User: What chemical problem does this site on a DUF1367 family protein from Bacteroidales pose for a nanobody?

Target: MFNSTRQLTMDIYCKVTQYGLVPLYNTDLELKKHLKIGNVVKCKVSNPRNYEHHKKFFALVRLTFDNLPLPLVEKWHIHNEQDMLRRFKRDLGYFTNTLNEYGEHEIEYLSISFAAMEQHEFEKFYNQCIDLVLNKYIKGIDKDDLITEIEEFK

Starting nanobody: QVQLQESGGGLVQAGGSLRLSCAASGSVARINIMGWYRQAPGKEREQVAGISSGDYTEYADSVKGRFTISRDNDTVYLQMNSLKPEDTAVYYCAAAKNYRFWEGDGADYWGQGTQVTVSS

A model of the two together, with the target as the first chain:
Amino acid sequence: MFNSTRQLTMDIYCKVTQYGLVPLYNTDLELKKHLKIGNVVKCKVSNPRNYEHHKKFFALVRLTFDNLPLPLVEKWHIHNEQDMLRRFKRDLGYFTNTLNEYGEHEIEYLSISFAAMEQHEFEKFYNQCIDLVLNKYIKGIDKDDLITEIEEFK
Amino acid sequence: QVQLQESGGGLVQAGGSLRLSCAASGSVARINIMGWYRQAPGKEREQVAGISSGDYTEYADSVKGRFTISRDNDTVYLQMNSLKPEDTAVYYCAAAKNYRFWEGDGADYWGQGTQVTVSS
Repeated sequence: MFNSTRQLTMDIYCKVTQYGLVPLYNTDLELKKHLKIGNVVKCKVSNPRNYEHHKKFFALVRLTFDNLPLPLVEKWHIHNEQDMLRRFKRDLGYFTNTLNEYGEHEIEYLSISFAAMEQHEFEKFYNQCIDLVLNKYIKGIDKDDLITEIEEFK
Repeated sequence: QVQLQESGGGLVQAGGSLRLSCAASGSVARINIMGWYRQAPGKEREQVAGISSGDYTEYADSVKGRFTISRDNDTVYLQMNSLKPEDTAVYYCAAAKNYRFWEGDGADYWGQGTQVTVSS
């Protein structure tokens, strides 16, 4: 049984290139995968209001993904940065959990885009993610070292 | 559709310990975060501690190092050590369906409250 396709609005950060708009980070590329080749879409293009904020978060997700201990990678099936982001959300409660008509759980992870979340809410989420990395995901790293790596991430 | 039942409150001497329990029942699959609030006479209700379904925890600054929140399935515990008279309050178990629990906006479900009194 298939469901009707719903029209979704998404925020994808892109770099302007001579060929067009290209997803800026791997998390943006993963979001683009929801668009079917050949489909016509309407795009609203704007300069990002909080690019430094987005950059720091991307760096945190990437650094965590790159350094996640293998046992956790295998336990949680973390194959890419989007899986890492979903793990952050799952551990912190940033999802909704409902029962479908068959009694099965459906999990929908909350969007962390600027359009879906106020700046102070995002800052709280970001700091919670830092706490998870230090205390659960990658034990033994120093908080100041992690922050420095994030701020120096290219 | 979710009921929260607290237990473990009471009277204790300063420096003592108490362990509060909160059992959740009903449609518990939608609960992402559980925790504790407290309200002392004449004061606003304040968040004490919370724990997510992924076992992430947060504490109010006033209780860090003295209180420990933990979870076993649908039951949440608050171990309160080194109790002070300032900890005297009605303690409420709270449960939330989403992250707004961390924002201090309250919770979707509340217990009836249990009194904790710490004497000098």

Reply: The site mixes greasy and charged groups across helices, strands and loops. A binder has to cover target residues such as L92, Y94 and F95 while accommodating nearby D91, E121 and K124, whose charges are costly to bury without partners. Numbering runs sequentially along each chain, with no antibody scheme. All structures and binding changes here come from computation, not measurement.

User: Each variant is compared with the parent, the best design so far. If we make Y99L in the nanobody, do we lose affinity?

Reply: Yes, predicted affinity falls steeply. In CDR3, Y99 lies against target Y94, L110 and E121 and hydrogen-bonds to E121. The leucine variant has no reliable docked structure, perhaps because this patch needs a broad aromatic face.

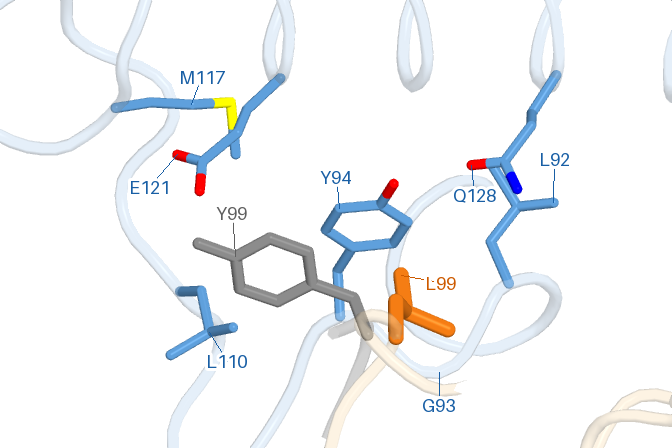
Y99L overlaid on the parent's pose near target Y94, L110 and E121, with the old side chain gray, the new one orange and target residues blue. Each close-up shows one of several predicted models, with close polar atoms joined by dashes; the discussion ignores those that don't recur across predictions.

User: Could G54A cost the binder some of its grip?

Reply: No, the modelled grip stays about as before. This CDR2 position keeps its backbone hydrogen bond to target K136, and the added methyl touches target D91. Binder Y99 gains a backbone bond to target G93, while binder S52 loses contact with target L92. With no net benefit, glycine stays.

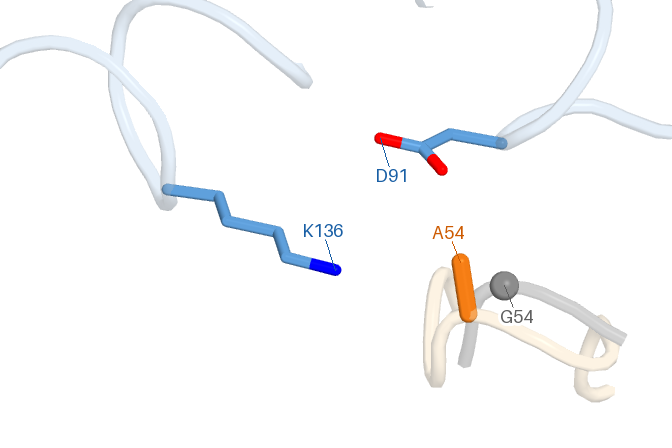
G54A beside target D91 and K136.

User: Does the Y56L variant still hold onto the target as well as before?

Reply: No, it is predicted to hold on far less well. Y56 in CDR2 rests against target L92, Q128 and L132, with a hydrogen bond to D131. Leucine offers neither the flat ring nor the hydroxyl, which may be why no dependable pose emerges.

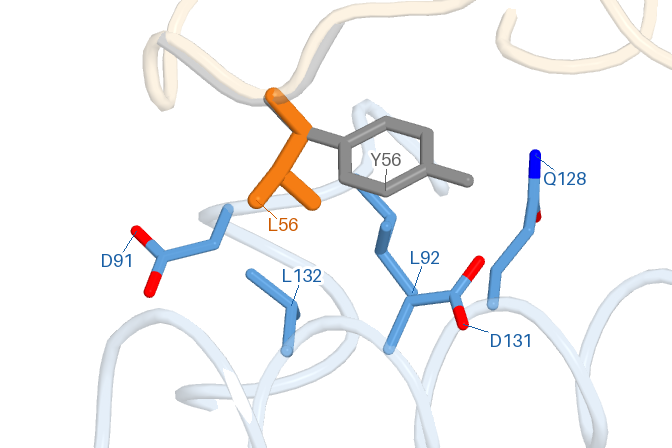
Y56L superimposed on the parent's pose, near target L92, Q128, D131 and L132.

User: Is N32L enhancing, neutral or detrimental for affinity?

Reply: Strongly detrimental, by prediction. N32 in CDR1 touches target F95 and hydrogen-bonds to its backbone. Leucine is similar in size but cannot make that bond, a plausible reason the model fails to place this variant firmly.

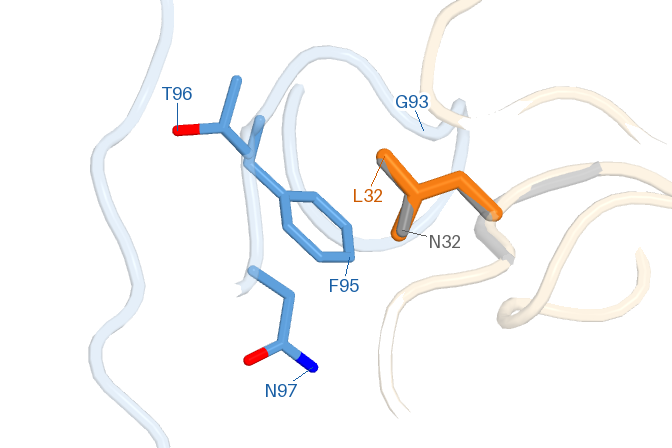
N32L overlaid on the parent's pose, beside target F95, T96 and N97.

User: Can you tell me whether Y56N with W102L damages the interface?

Reply: Yes, modelled binding suffers badly, and the pose becomes uncertain. Besides removing the Y56 ring, this replaces W102 in CDR3, which contacts target Y94 and Q128 and hydrogen-bonds to the L92 backbone. Both replacements are smaller, and their effects cannot be separated.

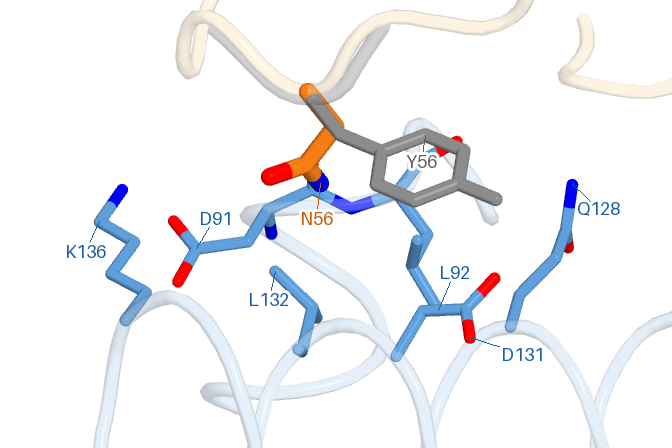
Y56N set into the parent's pose, near target L92, Q128, D131 and L132.

User: If we make A29S and G54D, do we lose affinity?

Reply: Yes, computed affinity drops sharply, with no trustworthy pose. In the parent, the backbones of A29 in CDR1 and G54 bond to target N97 and K136, respectively. Aspartate at 54 might be repelled by target D91, though the serine could also contribute.

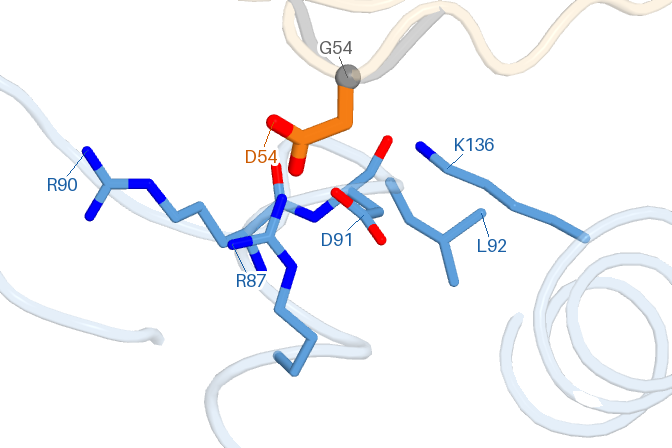
G54D overlaid on the parent's pose, among target R87, R90, D91 and K136.

User: Could N32R with R100P loosen the grip?

Reply: Yes, the predicted grip loosens greatly, and the binder finds no clear placement. A long, charged arginine replaces the small amide at target F95. Proline removes the salt bridge from binder R100 to target E121 and constrains the CDR3 backbone. Either change could be responsible.

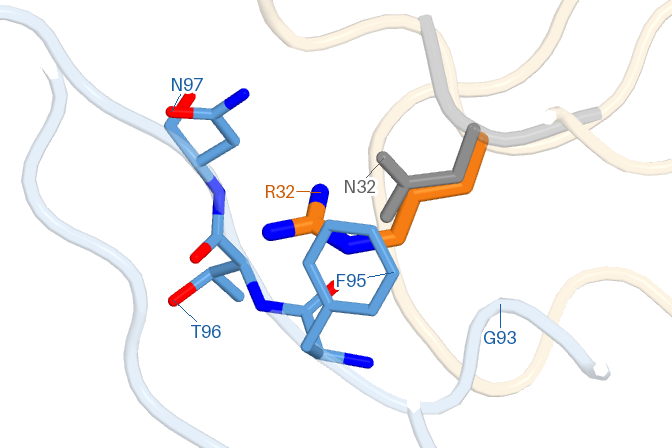
N32R superimposed on the parent's pose, by target G93, F95 and N97.

User: Does the variant with A29H and Y56I hold on as well as the parent?

Reply: No, it holds on much less well in the model, which leaves its pose unresolved. Histidine adds bulk near target N97, and isoleucine removes the ring covering target L92 and L132. That echoes Y56L, but this pair does not isolate either change.

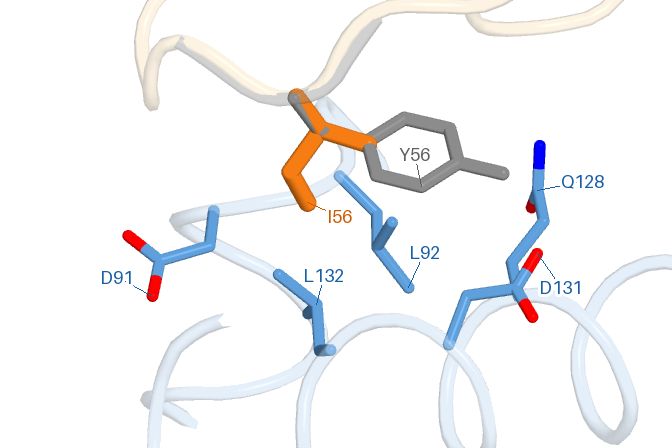
Y56I set into the parent's pose, near target L92, D131 and L132.

User: How would you classify Y56W with R100Y: enhancing, neutral or detrimental?

Reply: Detrimental, with a large predicted loss and no convincing pose. Tryptophan keeps position 56 aromatic but is wider and lacks the hydroxyl that reaches target D131. Tyrosine at 100 gives up the charge pairing with target E121. Which matters more is unclear.

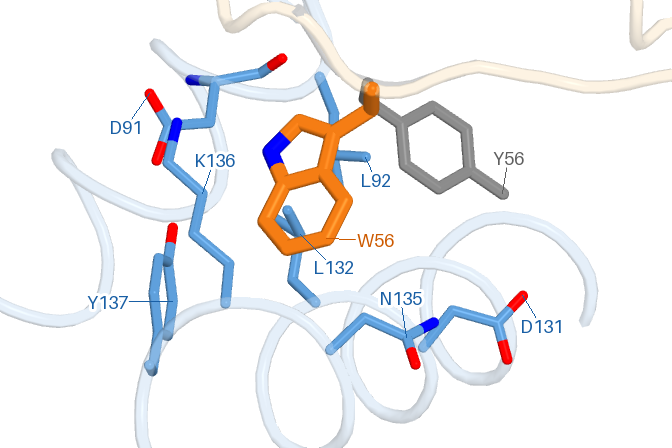
Y56W overlaid on the parent's pose, near target L92, D131, L132 and K136.

User: Does K97F damage the interface?

Reply: No, it is expected to benefit binding, and this variant becomes the parent. Lysine and phenylalanine at this CDR3 position both only graze target F95, so direct contacts do not explain the gain. Binder Y99 acquires a backbone-to-backbone hydrogen bond with target G93, hinting at a better seated loop, although G54A produces that bond without a gain.

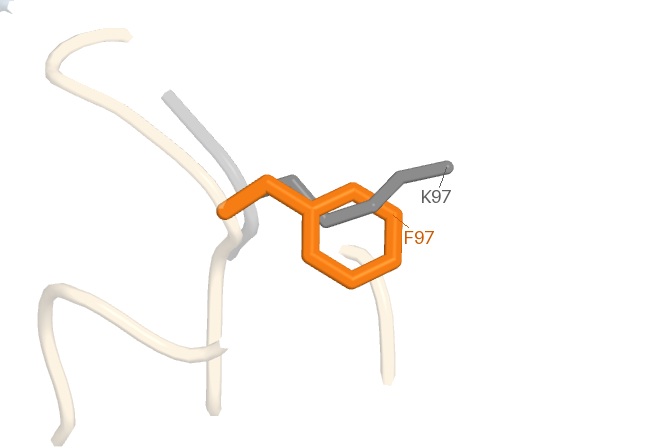
K97F, with no target residue near enough to be drawn.

User: If we make N98Y on this new parent, do we lose affinity?

Reply: Yes, a great deal of predicted affinity goes. N98 in CDR3 only brushes target G93, F95 and L110, yet the tyrosine variant cannot be docked with confidence. There may be too little room for a ring, or the loop's shape may depend on asparagine.

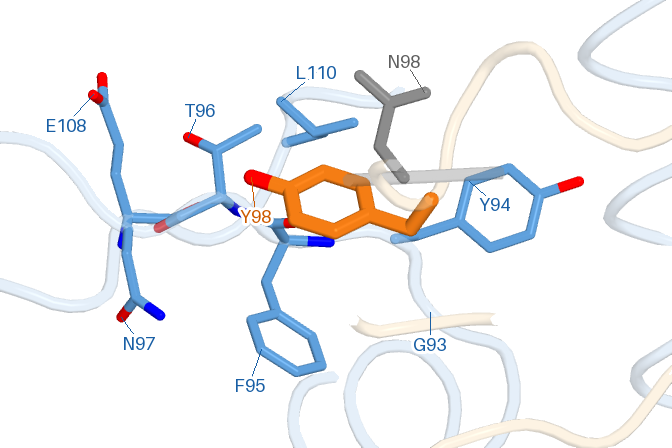
N98Y superimposed on the parent's pose, near target G93, F95 and L110.

User: Could S53N cost some grip?

Reply: No, the computed grip is roughly unchanged. S53 in CDR2 skims target R90 and F95, and asparagine makes no lasting contact. The hydrogen bonds from binder A29 and N32 disappear, as does packing between binder Y99 and target E121, so the contacts do not account for the even result. Serine stays.

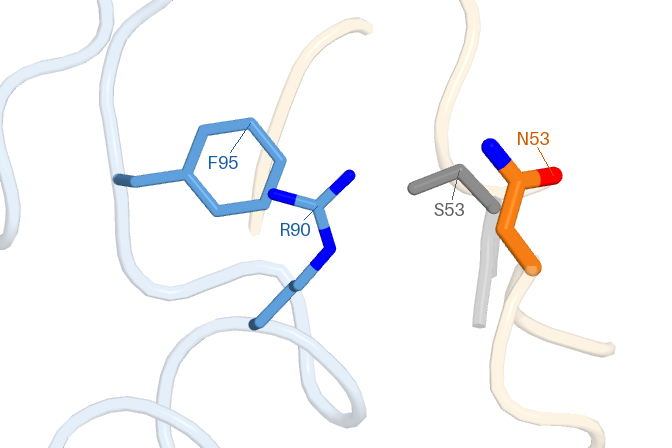
S53N near target R90 and F95.

User: Does the variant with S52T and Y99W still hold on as well?

Reply: Yes, and even better by prediction, so both changes pass into the parent. T52 keeps serine's hydrogen bond to the backbone of target D91 and adds contact with L92. W99 retains the contacts with target G93, Y94 and L110 while giving up those with E121. Binder R30 also bonds to the backbone of target N97, and binder W102 settles against target Y94. Fuller nonpolar packing may explain the gain, but neither change can be credited alone.

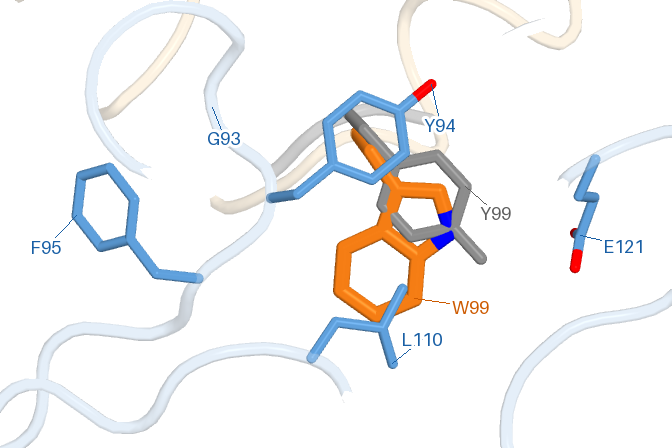
Y99W among target G93, Y94, F95, L110 and E121.

User: Is G54S with E103D enhancing, neutral or detrimental?

Reply: Detrimental in the model. S54 keeps the backbone bond to target K136 and touches and hydrogen-bonds to target D91. In CDR3, E103 sits near the like-charged target E121, whereas the shorter D103 has no persistent contact. These shifts look harmless, so the loss remains unexplained.

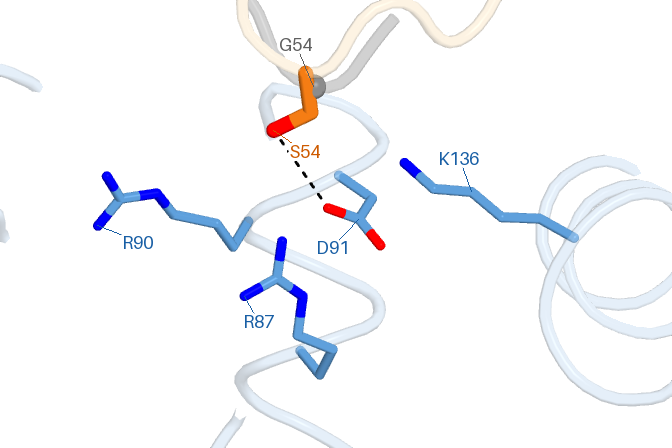
G54S beside target R87, R90, D91 and K136.

User: Can you say whether N32Q harms the interface?

Reply: Yes, predicted binding suffers severely. Glutamine still touches target F95 but loses the hydrogen bond to its backbone, and binder W102 loses contact with target Y94. Together with N32L, this suggests that the position needs an amide at just the right reach.

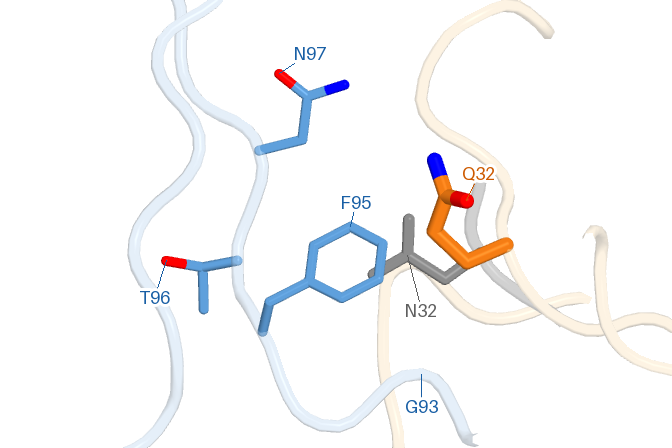
N32Q next to target F95, T96 and N97.

User: If we make G54Q, do we lose affinity?

Reply: Yes, modelled affinity falls a long way. Glutamine keeps the backbone bond to target K136, hydrogen-bonds to target R87 and presses against R90 and D91. Added contacts need not mean better binding. Since alanine is tolerated, a longer side chain may crowd this spot or strain the loop.

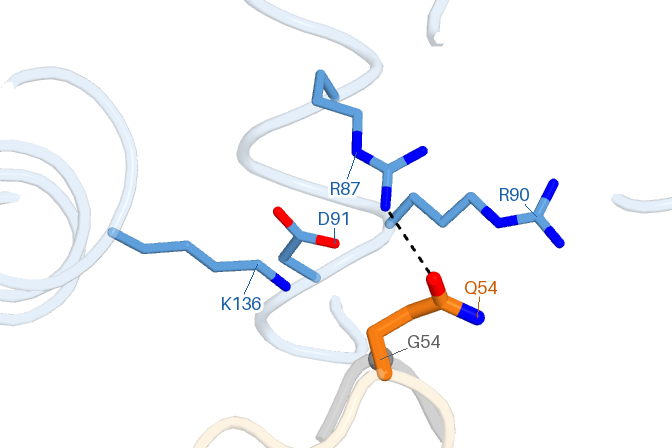
Q54, from the G54Q change, among target R87, R90, D91 and K136.

User: Could E103F cost the binder some grip?

Reply: No, the predicted grip tightens, and F103 is carried forward. The glutamate close to target E121 gives way to a ring lying against target H120, E121 and K124. This probably both relieves repulsion and covers the nonpolar parts of those helical side chains. Binder R30 also gains packing with target N97, and binder W99 with target T96.

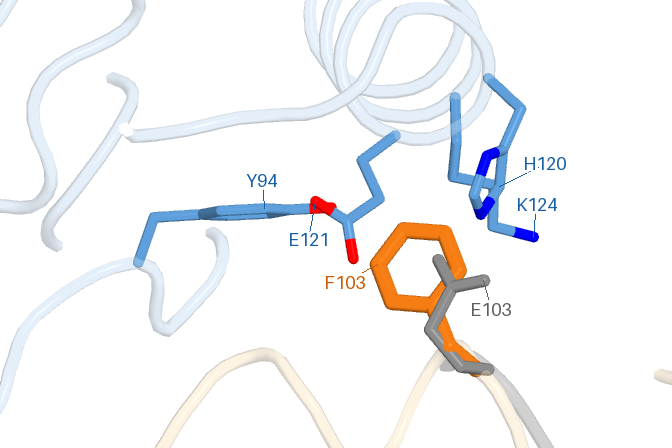
E103F by target Y94, H120, E121 and K124.

User: Does the A29Y variant hold on as well as before?

Reply: Yes, about as well in the prediction. Alanine hardly reaches target N97 and H105, while tyrosine lies against both and against the target's L99. Binder N32 gains a bond to target N97, but binder R30 loses its contacts there, and binder W99 loses its bond to target G93. The trade appears even, so alanine stays.

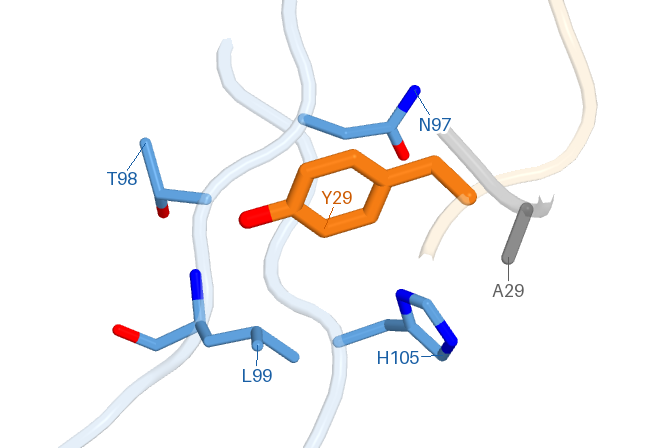
A29Y near target N97, T98, L99 and H105.

User: Which design is best overall?

Reply: The one carrying S52T, K97F, Y99W and E103F. It is predicted to bind far better than the start, with moderate confidence in the modelled interface.

Final nanobody: QVQLQESGGGLVQAGGSLRLSCAASGSVARINIMGWYRQAPGKEREQVAGITSGDYTEYADSVKGRFTISRDNDTVYLQMNSLKPEDTAVYYCAAAFNWRFWFGDGADYWGQGTQVTVSS

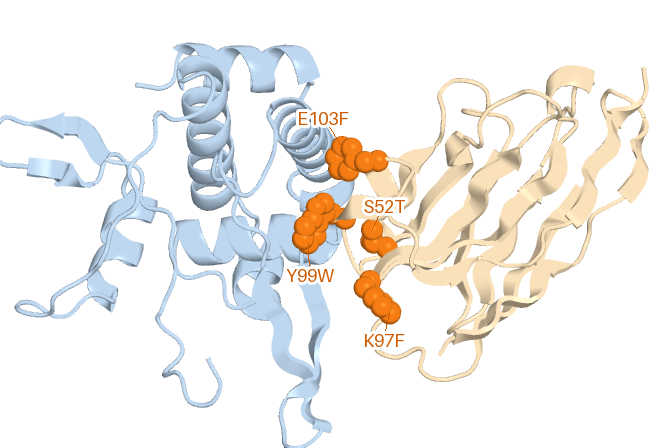
The final complex, with the target pale blue, the binder pale orange and side chains that differ from the start as orange spheres.

User: What does this target want from a binder?

Reply: The predictions favor aromatic cover combined with well-placed hydrogen bonds to the target's backbone. Binder Y56 covers target L92, Q128 and L132, W99 spans target Y94 through T96 and L110, W102 meets target Y94, and F103 lies along target H120, E121 and K124. Phenylalanine is also favored at binder 97, apparently indirectly.

Binder R30, N32, T52, W99 and W102 bond to the target backbone at N97, F95, D91, G93 and L92, respectively. Binder E58 pairs with target K124 and bonds to Q128, though no variant tests it.

The predictions favor keeping asparagine at binder 32 and glycine or alanine at 54, whose backbone meets target K136. They argue against leucine at 56 or 99, tyrosine at 98, a long side chain at 54, and an acid at 103 facing target E121.